Biochemist: How does an antibody hold a surface where greasy side chains sit among charged groups and exposed backbone? That is the problem at this site on dephospho-CoA kinase from Bacillota.

The target sequence is: MTVLGITGPTGAGKTTLLREVENLGGGVIDCDEVYHQLLEGDSALQEALEKEFGPLREGTGPIDRKRLGAIVFGDAGKLEALNAIAWRAVVERTQELLQAHRAQGKVLAAVDAIALLECPLRELCQLTVAVLAPPEVRVKRIMAREGISQDYAWARVRAQKPDEYFSQNCDYTLVNDCSTPEEFSQKVRKFLKEALS

The starting Fv is: VH: QVQLQQSGPRLVRPSQTLSLTCAISGDSVSSFRVTWSWIRQSPSRGLEWLGRTSYRSQWLDDYAVSVKSRITVNPDTSRNQFTLQLNSVTPEDTALYYCAREQHNQFGPLDAFQYWGQGTLVTVSS VL: QSALTQPASVSGSPGQSITISCTGTSSNMGKNDPVSWYQQHPDKAPKVLLYEVDVRPSGVSSRFSGSKSGNTASLTISGLQAEDQADYHCSSVAPGGNDVFGGGTKLTVL

The predicted pose of the binder on its target:
Amino acid sequence: MTVLGITGPTGAGKTTLLREVENLGGGVIDCDEVYHQLLEGDSALQEALEKEFGPLREGTGPIDRKRLGAIVFGDAGKLEALNAIAWRAVVERTQELLQAHRAQGKVLAAVDAIALLECPLRELCQLTVAVLAPPEVRVKRIMAREGISQDYAWARVRAQKPDEYFSQNCDYTLVNDCSTPEEFSQKVRKFLKEALS
Amino acid sequence: QVQLQQSGPRLVRPSQTLSLTCAISGDSVSSFRVTWSWIRQSPSRGLEWLGRTSYRSQWLDDYAVSVKSRITVNPDTSRNQFTLQLNSVTPEDTALYYCAREQHNQFGPLDAFQYWGQGTLVTVSS
Amino acid sequence: QSALTQPASVSGSPGQSITISCTGTSSNMGKNDPVSWYQQHPDKAPKVLLYEVDVRPSGVSSRFSGSKSGNTASLTISGLQAEDQADYHCSSVAPGGNDVFGGGTKLTVL
């Protein structure tokens, strides 16, 4: 099974690439969603976080993300501990999901993580793809998706790593400079056909 | 624990360059997910963000429009510090100058100035 | 001059609650935008009280609370104490994505 690692700045169009992998019958893993699901319902992660940081749940409920954020706020050591616990859990769950796809006979899987190049998830991937887009396109998509102001959306875009970081550290680059979503979907399908051959 | 220690001259002549240094302990100037800023305060304008530098595989800078033509913020990884240079100063640049650290959390927005230097009062006068 | 508008001063008696407002526009104070609040005593650097509208860092008193409605963020100080006498600043983003502060509010405890 070929494991495709997908990364790039927020709002670039990684979701389109994931959808096209699914349309080919491939497995898709969104690691940010995996993390949120683990915080909501994975007792092992929840217990590890509470062991490190004290109470973070009401009963068997989800992790209180605001309380966790306030505990690590401004403390580099606590933030590092959080990241180590979080990455271990996400990597383990991602490996389980990949094995499940392999057991179903899938020949392709995609792992999407914005921090792919900075964490152990990269080692699970045979190929990496950076999805890029013009900053103006990303700002509009972030505003629509998150309901934030234009000024804050620009702040988010400017705080991200530059295009060169992604393009220089990935095997492939896919630029969403298209005027319609269908145009980008066609570009993606052409890319996948060539990369899988 | 992160600490920011400022140094630099307290008196600068008009038309000269104001230069201030912020030394960092307990963190690295090249840490990702953090941003290093200069902020000044005067009675007439209150707190005014001037500019920032951050390392995102390369150094990225943003400057306030009001000073963009005159400002440079320079990181120095060998000394673990960053500097402010403000060219062609006038008496209106008289202010209390702060360096500050802003942290961004990859698991959620965390966008506040949690660490500040002690402040340096700079007078621009002849 | 400031893109965020705060009252220049507010006052209250010990034990009362007071509220300080911070008003922007839809472009710099959106519904889901973060807002930070800073307390500054004389001759001291600002200290963060709240971030992300209503989140208190560890060590900040629960007497400080935050909210946002429309384009206005609010800092509320309950059970006012003499040591709360200080300047209070809000922060968000300016046009073009740069950081911005409100004009500041001087709180006097009577």

Structural biologist: It has to cover the nonpolar parts without stranding polar groups away from water. The structures and binding effects here are all computed predictions, not measurements. Numbering is sequential along each chain, with no antibody scheme. Binder residues carry VH or VL, and the rest are the target's.

Biochemist: Is binding impaired by VL Ser27Gly + VL Pro57Gln?

Structural biologist: Yes, predicted binding is impaired, so the start remains the working design. In CDR-L1, VL Ser27 makes backbone hydrogen bonds to Ser149 and Asp151. Glycine loses them, perhaps by loosening the loop. VL Gln57 still lies against Phe73, but VL Val48 loses touch with that ring. Either mutation could be responsible.

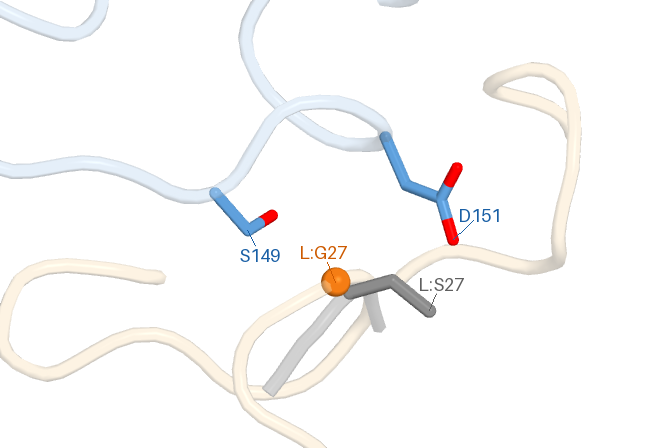
VL Ser27Gly beside Ser149 and Asp151, with the old residue gray, the new one orange and the target's residues blue. Here and below, any dashes link polar atoms that lie close in one sampled model; the text follows the consensus of the predictions, so the two can differ.

Biochemist: Is VL Gly30Tyr + VL Asp33Leu likely to make the binder stickier?

Structural biologist: No, likely far less sticky, and the pair is dropped. VL Asp33 hydrogen-bonds to both the backbone and side chain of Ser149, which a leucine side chain cannot do. Tyrosine also adds bulk where VL Gly30 grazes Ser149. The mutant cannot be placed reliably on the target, so both explanations are inferences from the old contacts.

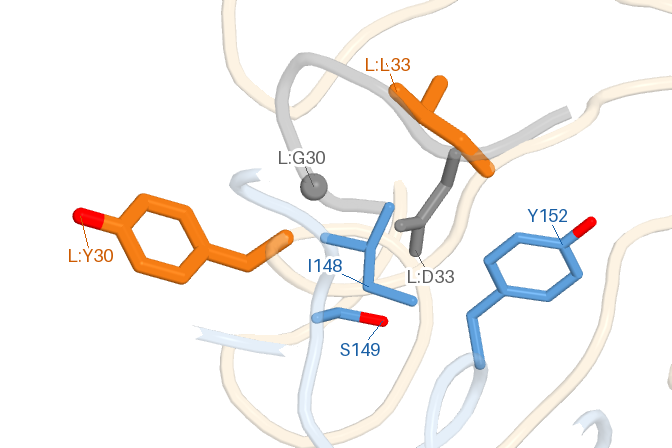
VL Gly30Tyr + VL Asp33Leu laid onto the earlier pose, with Ile148, Ser149 and Tyr152.

Biochemist: Is it true that VH Ser57Leu would leave binding unaffected?

Structural biologist: Yes, essentially unaffected in the prediction. Serine and leucine both rest against Tyr165 from CDR-H2, and the larger side chain finds no new partner. Serine stays.

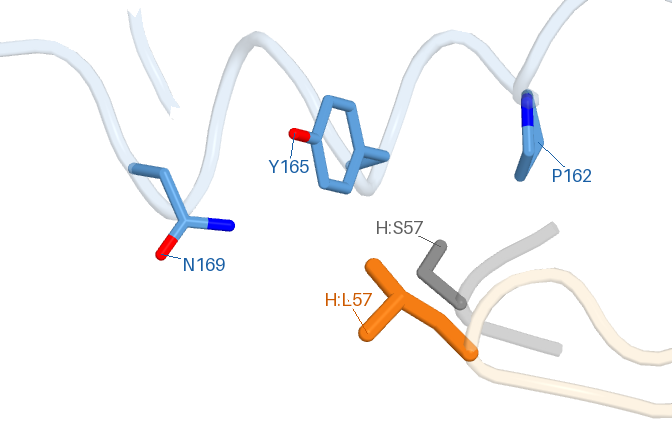
VH Ser57Leu near Pro162, Tyr165 and Asn169.

Biochemist: Tell me whether VH Phe32Asp + VL Ala94Gly affects binding.

Structural biologist: It seems to: predicted binding improves, and this becomes the working design. In CDR-H1, VH Phe32 leans on Glu118, whereas aspartate forms a salt bridge with Lys161, which may outweigh its closeness to the negative Glu118. VH Asp62 also gains a salt bridge with Arg158. VL residue 94 only brushes Asp151 either way, but its share cannot be separated out.

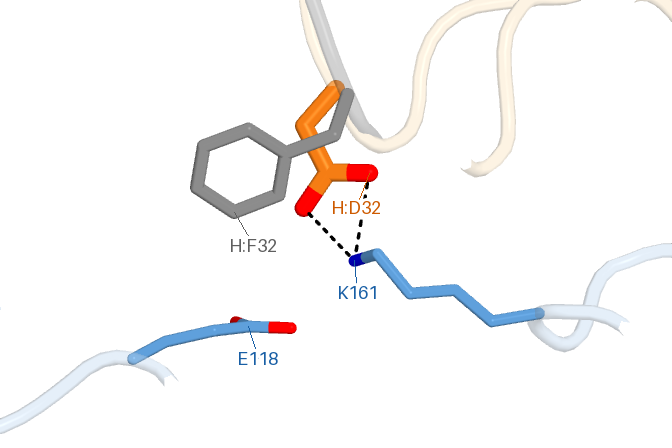
VH Phe32Asp with Glu118 and Lys161.

Biochemist: Is binding impaired by VL Tyr51Phe + VL Asn98Leu?

Structural biologist: Not at all; it's predicted to be enhanced, and both are carried forward. The framework residue VL Tyr51 hydrogen-bonds to the backbone of Gly69 and Ala70. Phenylalanine gives that up, but nestles against Ala70 and keeps Phe73. In CDR-L3, VL Leu98 lies along Arg158, which asparagine hardly reaches. Better nonpolar contact at either place could explain the gain.

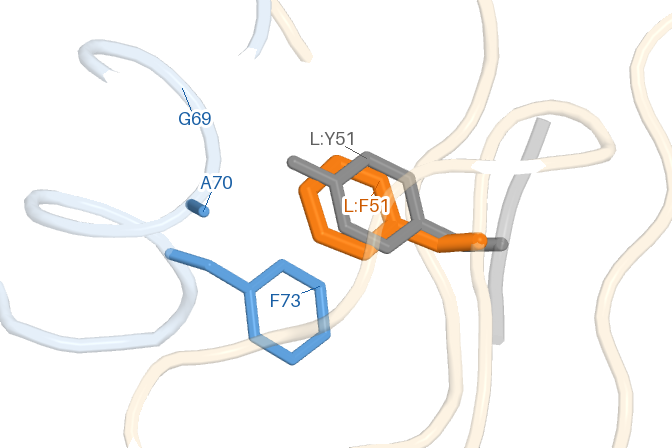
VL Tyr51Phe with Gly69, Ala70 and Phe73.

Biochemist: Is VL Phe51Tyr + VL Pro95Arg likely to make it stickier?

Structural biologist: No, likely less sticky, so neither is kept. Tyrosine regains the bond to Gly69, while VL Ser58 loses one to the Ala70 backbone. VL Arg95 adds a backbone hydrogen bond to Asp151, which proline only skims. This fits a preference for phenylalanine at VL 51, perhaps because burying a hydroxyl is costly, though replacing the proline may matter too.

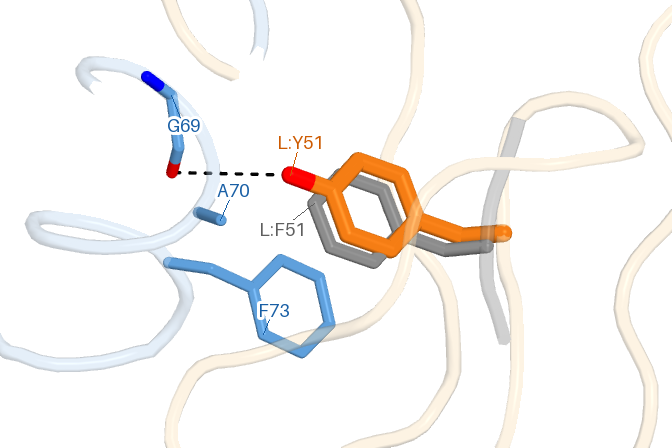
VL Phe51Tyr with Gly69, Ala70 and Phe73.

Biochemist: Is it true that VH His104Ile + VH Asp111Ala would leave binding unaffected?

Structural biologist: No, computed binding drops, and the working design stands. Neither CDR-H3 position has a steady target contact before or after, so direct contacts don't explain it. They may support the loop's shape, since contacts shift elsewhere, including the loss of the hydrogen bonds from VL Ser58 to Ala70.

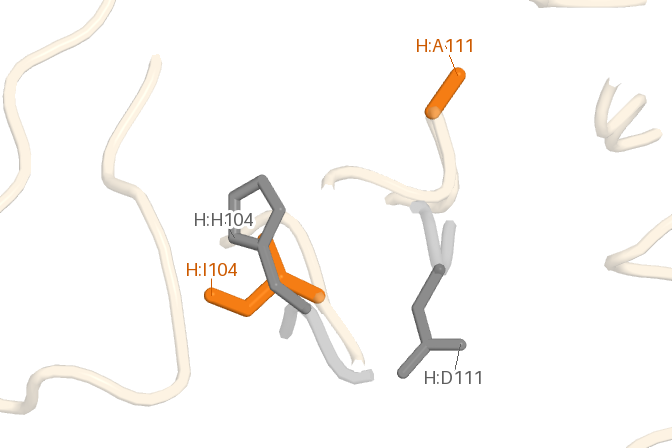
VH His104Ile + VH Asp111Ala, with the old binder laid onto the new pose and no target residue close enough to draw.

Biochemist: Tell me whether VH Pro109Val + VL Val93Arg affects binding.

Structural biologist: It doesn't appear to in the model, and neither is adopted. VL Arg93 keeps valine's contacts with Asp151 and Tyr152 and adds Ala155, but forms no salt bridge. VH residue 109 goes from no steady contact to just grazing Tyr152. Backbone hydrogen bonds lost elsewhere may offset these additions.

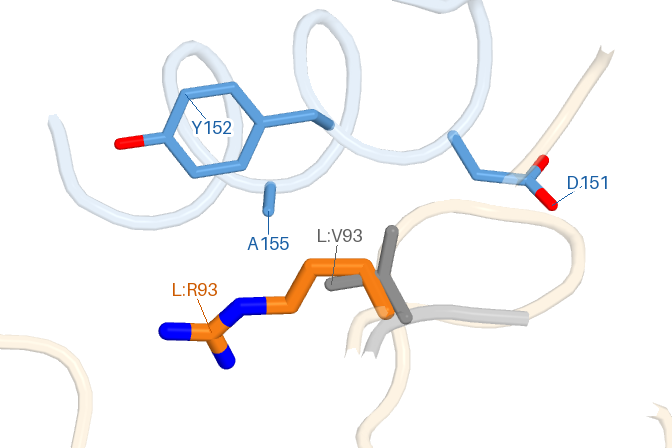
VL Val93Arg with Asp151, Tyr152 and Ala155.

Biochemist: Is binding impaired by VH Leu60Phe + VL Arg56Lys?

Structural biologist: No, it's predicted to be preserved. VH Leu60 sits at the fringe of Arg158 and Gln160, and phenylalanine reaches Pro162 with no evident benefit. VL residue 56 stays positive and scarcely meets Ala70. The working design is unchanged.

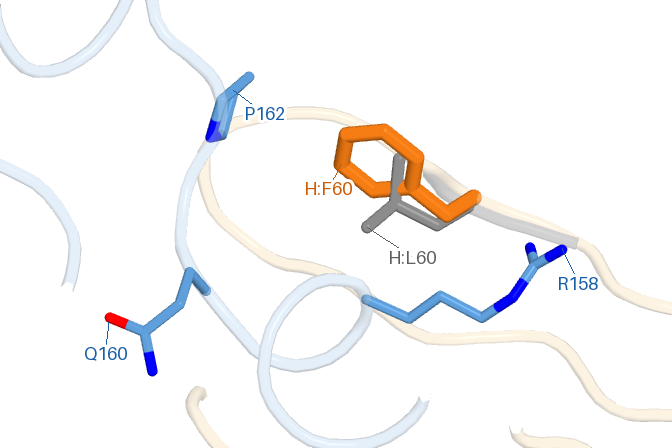
VH Leu60Phe with Arg158, Gln160 and Pro162.

Biochemist: Is VH Asp32Phe + VL Arg56Met likely to make the binder stickier?

Structural biologist: No, likely less sticky, so both are set aside. Phenylalanine at VH 32 forfeits the salt bridge to Lys161, while VL residue 56 remains marginal to Ala70. Both mutants at VH 32 point toward aspartate, although each carries a second mutation.

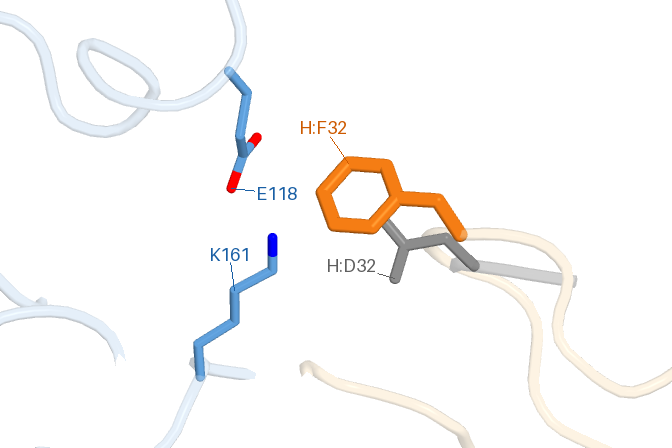
VH Asp32Phe with Glu118 and Lys161.

Biochemist: Is it true that VL Pro34Gly would leave binding unaffected?

Structural biologist: Yes, predicted binding is essentially the same, and proline stays. Glycine gives up most of the contact with Tyr152, and VL Asn32 loses its bonds to the Glu146 and Gly147 backbone. The loop seems to compensate, as VL Lys31 settles against Gly147 and Ile148 and VL Ser27 gains a hydrogen bond to Asp151.

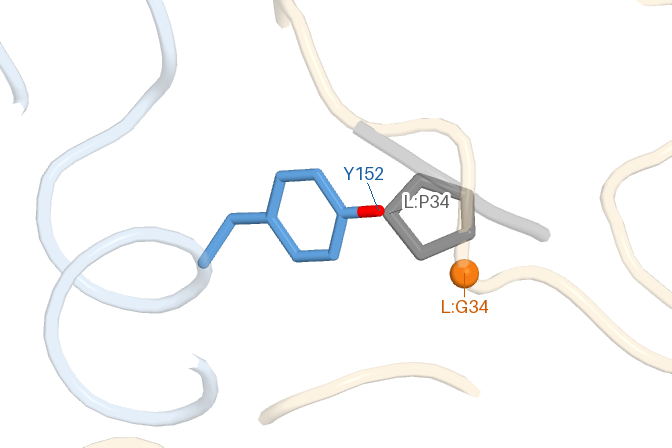
VL Pro34Gly beside Tyr152.

Biochemist: Tell me whether VL Phe51Ala + VL Gly97Glu affects binding.

Structural biologist: It seems to: modelled binding weakens, and the pair is discarded. VL Ala51 still touches Phe73 but no longer covers Ala70. VL Gly97 lies lightly along the helix from Asp151 to Arg158, whereas glutamate meets Ala159, and neighbouring residues lose contacts with Asp151. The missing ring, a displaced CDR-L3 or both could be the cause.

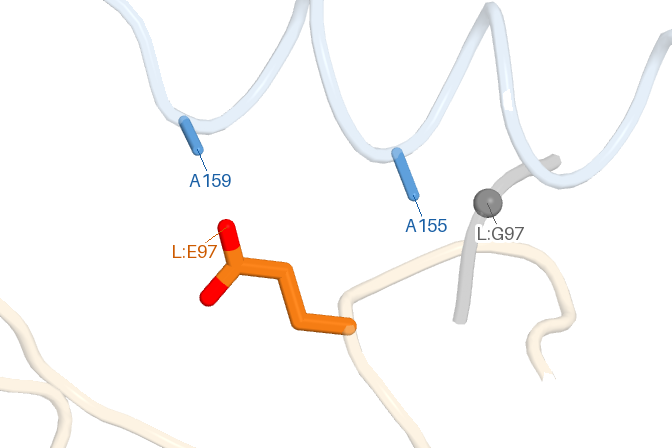
VL Gly97Glu near Ala155 and Ala159, with the old binder laid onto the new pose.

Biochemist: Is binding impaired by VH Pro109Trp + VL Gly96Arg?

Structural biologist: No, it's expected to be preserved. Tryptophan reaches Arg156, where proline has no steady partner. VL Arg96 retains glycine's backbone hydrogen bonds to Asp151 and Arg158, but puts a positive charge near Arg158. The effects may cancel or simply be small, and neither mutation is kept.

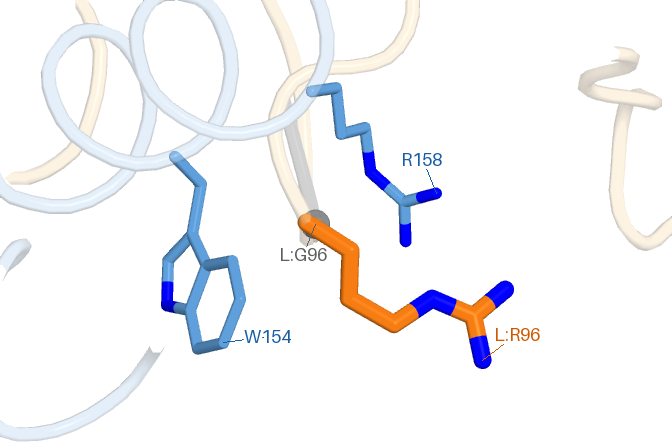
VL Gly96Arg with Trp154 and Arg158.

Biochemist: Is VH Gly108Val likely to make it stickier?

Structural biologist: Yes, stickier by prediction, and it joins the working design. Glycine has no steady contact, while valine fits against Leu68, Gly69 and Leu82 on the target's helices. Nearby, VH Phe107 gains a backbone hydrogen bond to Tyr35, and VH Leu110 reaches Val72. As a lone mutation it earns the credit, probably by burying nonpolar surface and steadying CDR-H3.

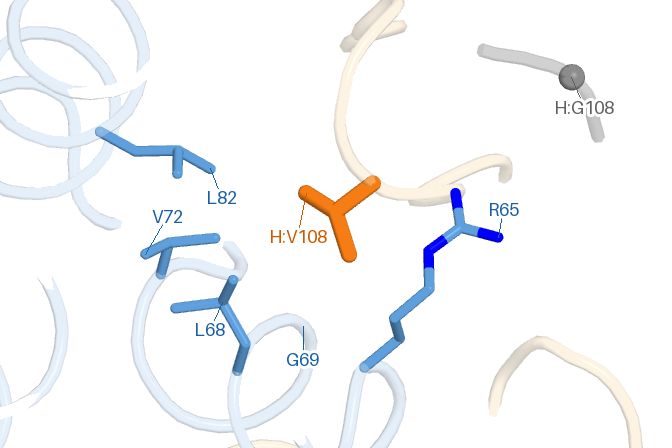
VH Gly108Val among Arg65, Leu68, Gly69, Val72 and Leu82, with the old binder laid onto the new pose.

Biochemist: Is it true that VH Gln58Lys + VL Asn28Asp would leave binding unaffected?

Structural biologist: Yes, essentially unaffected in the model, so neither is taken up. Lysine rests on Pro162 as glutamine does. VL Asn28 lies against Asp151, and aspartate adds a backbone hydrogen bond there but brings like charges together. VL Ser27 loses its backbone bonds while VH Arg33 gains a salt bridge to Glu118, plausibly an even trade.

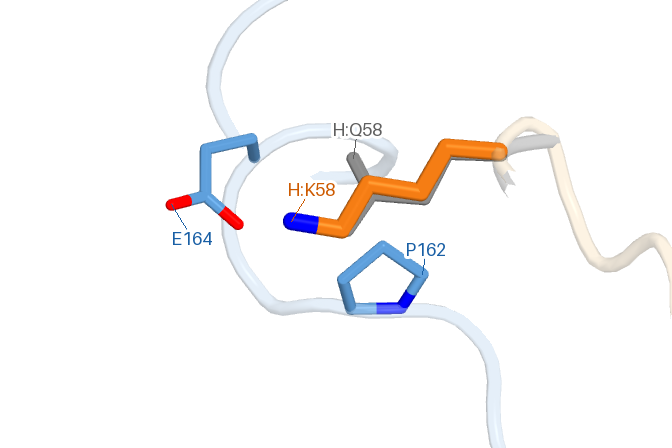
VH Gln58Lys with Pro162 and Glu164.

Biochemist: Tell me whether VL Asn32Gln + VL Pro95Asn affects binding.

Structural biologist: The prediction suggests it doesn't, and the working design stands. The longer glutamine exchanges hydrogen bonds to the Glu146 and Gly147 backbone for contact with Ile148, while still touching Gly147. VL Asn95 makes a backbone hydrogen bond to Asp151 that proline lacks, and VL Gly97 gains one too, which may compensate.

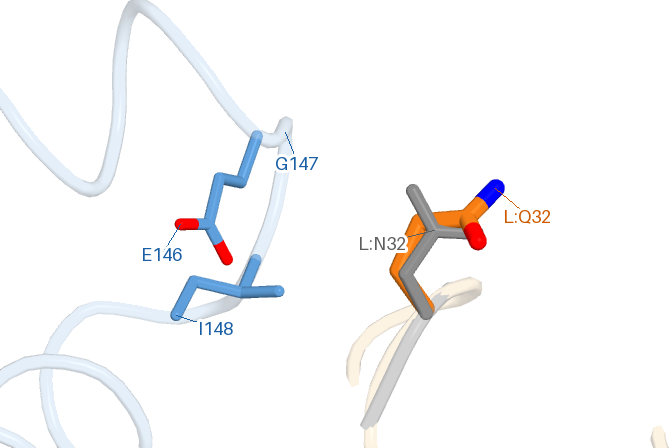
VL Asn32Gln with Glu146, Gly147 and Ile148.

Biochemist: Is binding impaired by VH Asn105Asp?

Structural biologist: No, computed binding is preserved. The two side chains have nearly the same shape, and each touches Leu79 and hydrogen-bonds to Asn83, so the added charge seems to matter little. Asparagine stays.

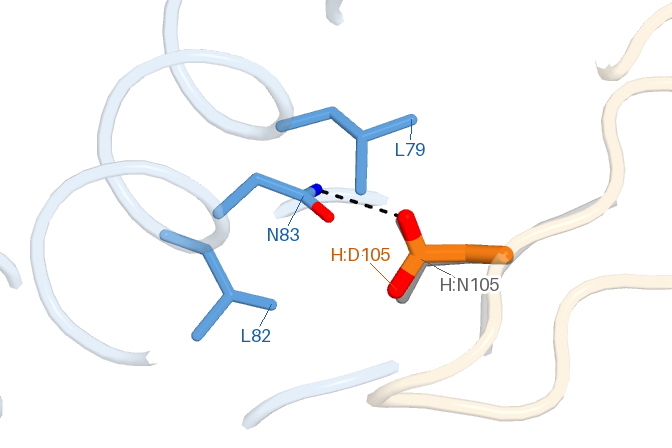
VH Asn105Asp with Leu79, Leu82 and Asn83.

Biochemist: Which design ranks highest overall?

Structural biologist: The one carrying VH Phe32Asp + VH Gly108Val + VL Tyr51Phe + VL Ala94Gly + VL Asn98Leu. It is predicted to bind far better than the start, and its interface is modelled with confidence.

Its sequence is: VH: QVQLQQSGPRLVRPSQTLSLTCAISGDSVSSDRVTWSWIRQSPSRGLEWLGRTSYRSQWLDDYAVSVKSRITVNPDTSRNQFTLQLNSVTPEDTALYYCAREQHNQFVPLDAFQYWGQGTLVTVSS VL: QSALTQPASVSGSPGQSITISCTGTSSNMGKNDPVSWYQQHPDKAPKVLLFEVDVRPSGVSSRFSGSKSGNTASLTISGLQAEDQADYHCSSVGPGGLDVFGGGTKLTVL

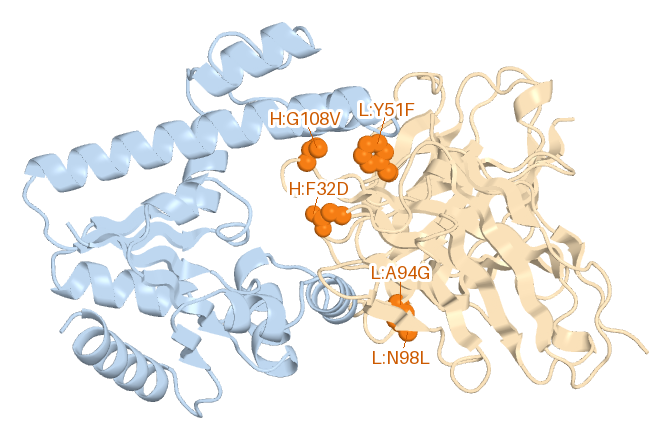
The whole final complex, with the target pale blue, the binder pale orange and the side chains that differ from the start as orange spheres.

Biochemist: So what does this target want from a binder?

Structural biologist: The predictions favor nonpolar cover for the surface around Leu68, Phe73 and Leu82. The clearest case is valine at VH 108, flanked by VH Leu110 on Val72 and Phe73 and by the aromatic VH Phe107 on Tyr35 and Trp87. Those neighbours are supported by contacts alone. Paired mutations favor phenylalanine over tyrosine or alanine at VL 51, and possibly leucine at VL 98 against Arg158.

Around Ser149 and Asp151, they favor hydrogen-bonding partners, namely aspartate at VL 33 and the backbone of VL Ser27. Acidic side chains suit the basic residues, with VH Asp62 at Arg158 and VH Asp32 near Lys161. That last salt bridge comes and goes, and is absent from the best design's own model.

The things to avoid, all inferred from pairs, are bulky or greasy replacements at VL 30 and 33 above all, then glycine at VL 27 with glutamine at VL 57, and alanine at VL 51 with glutamate at VL 97. The predictions also favor keeping VH His104 and VH Asp111, even though neither holds the target directly.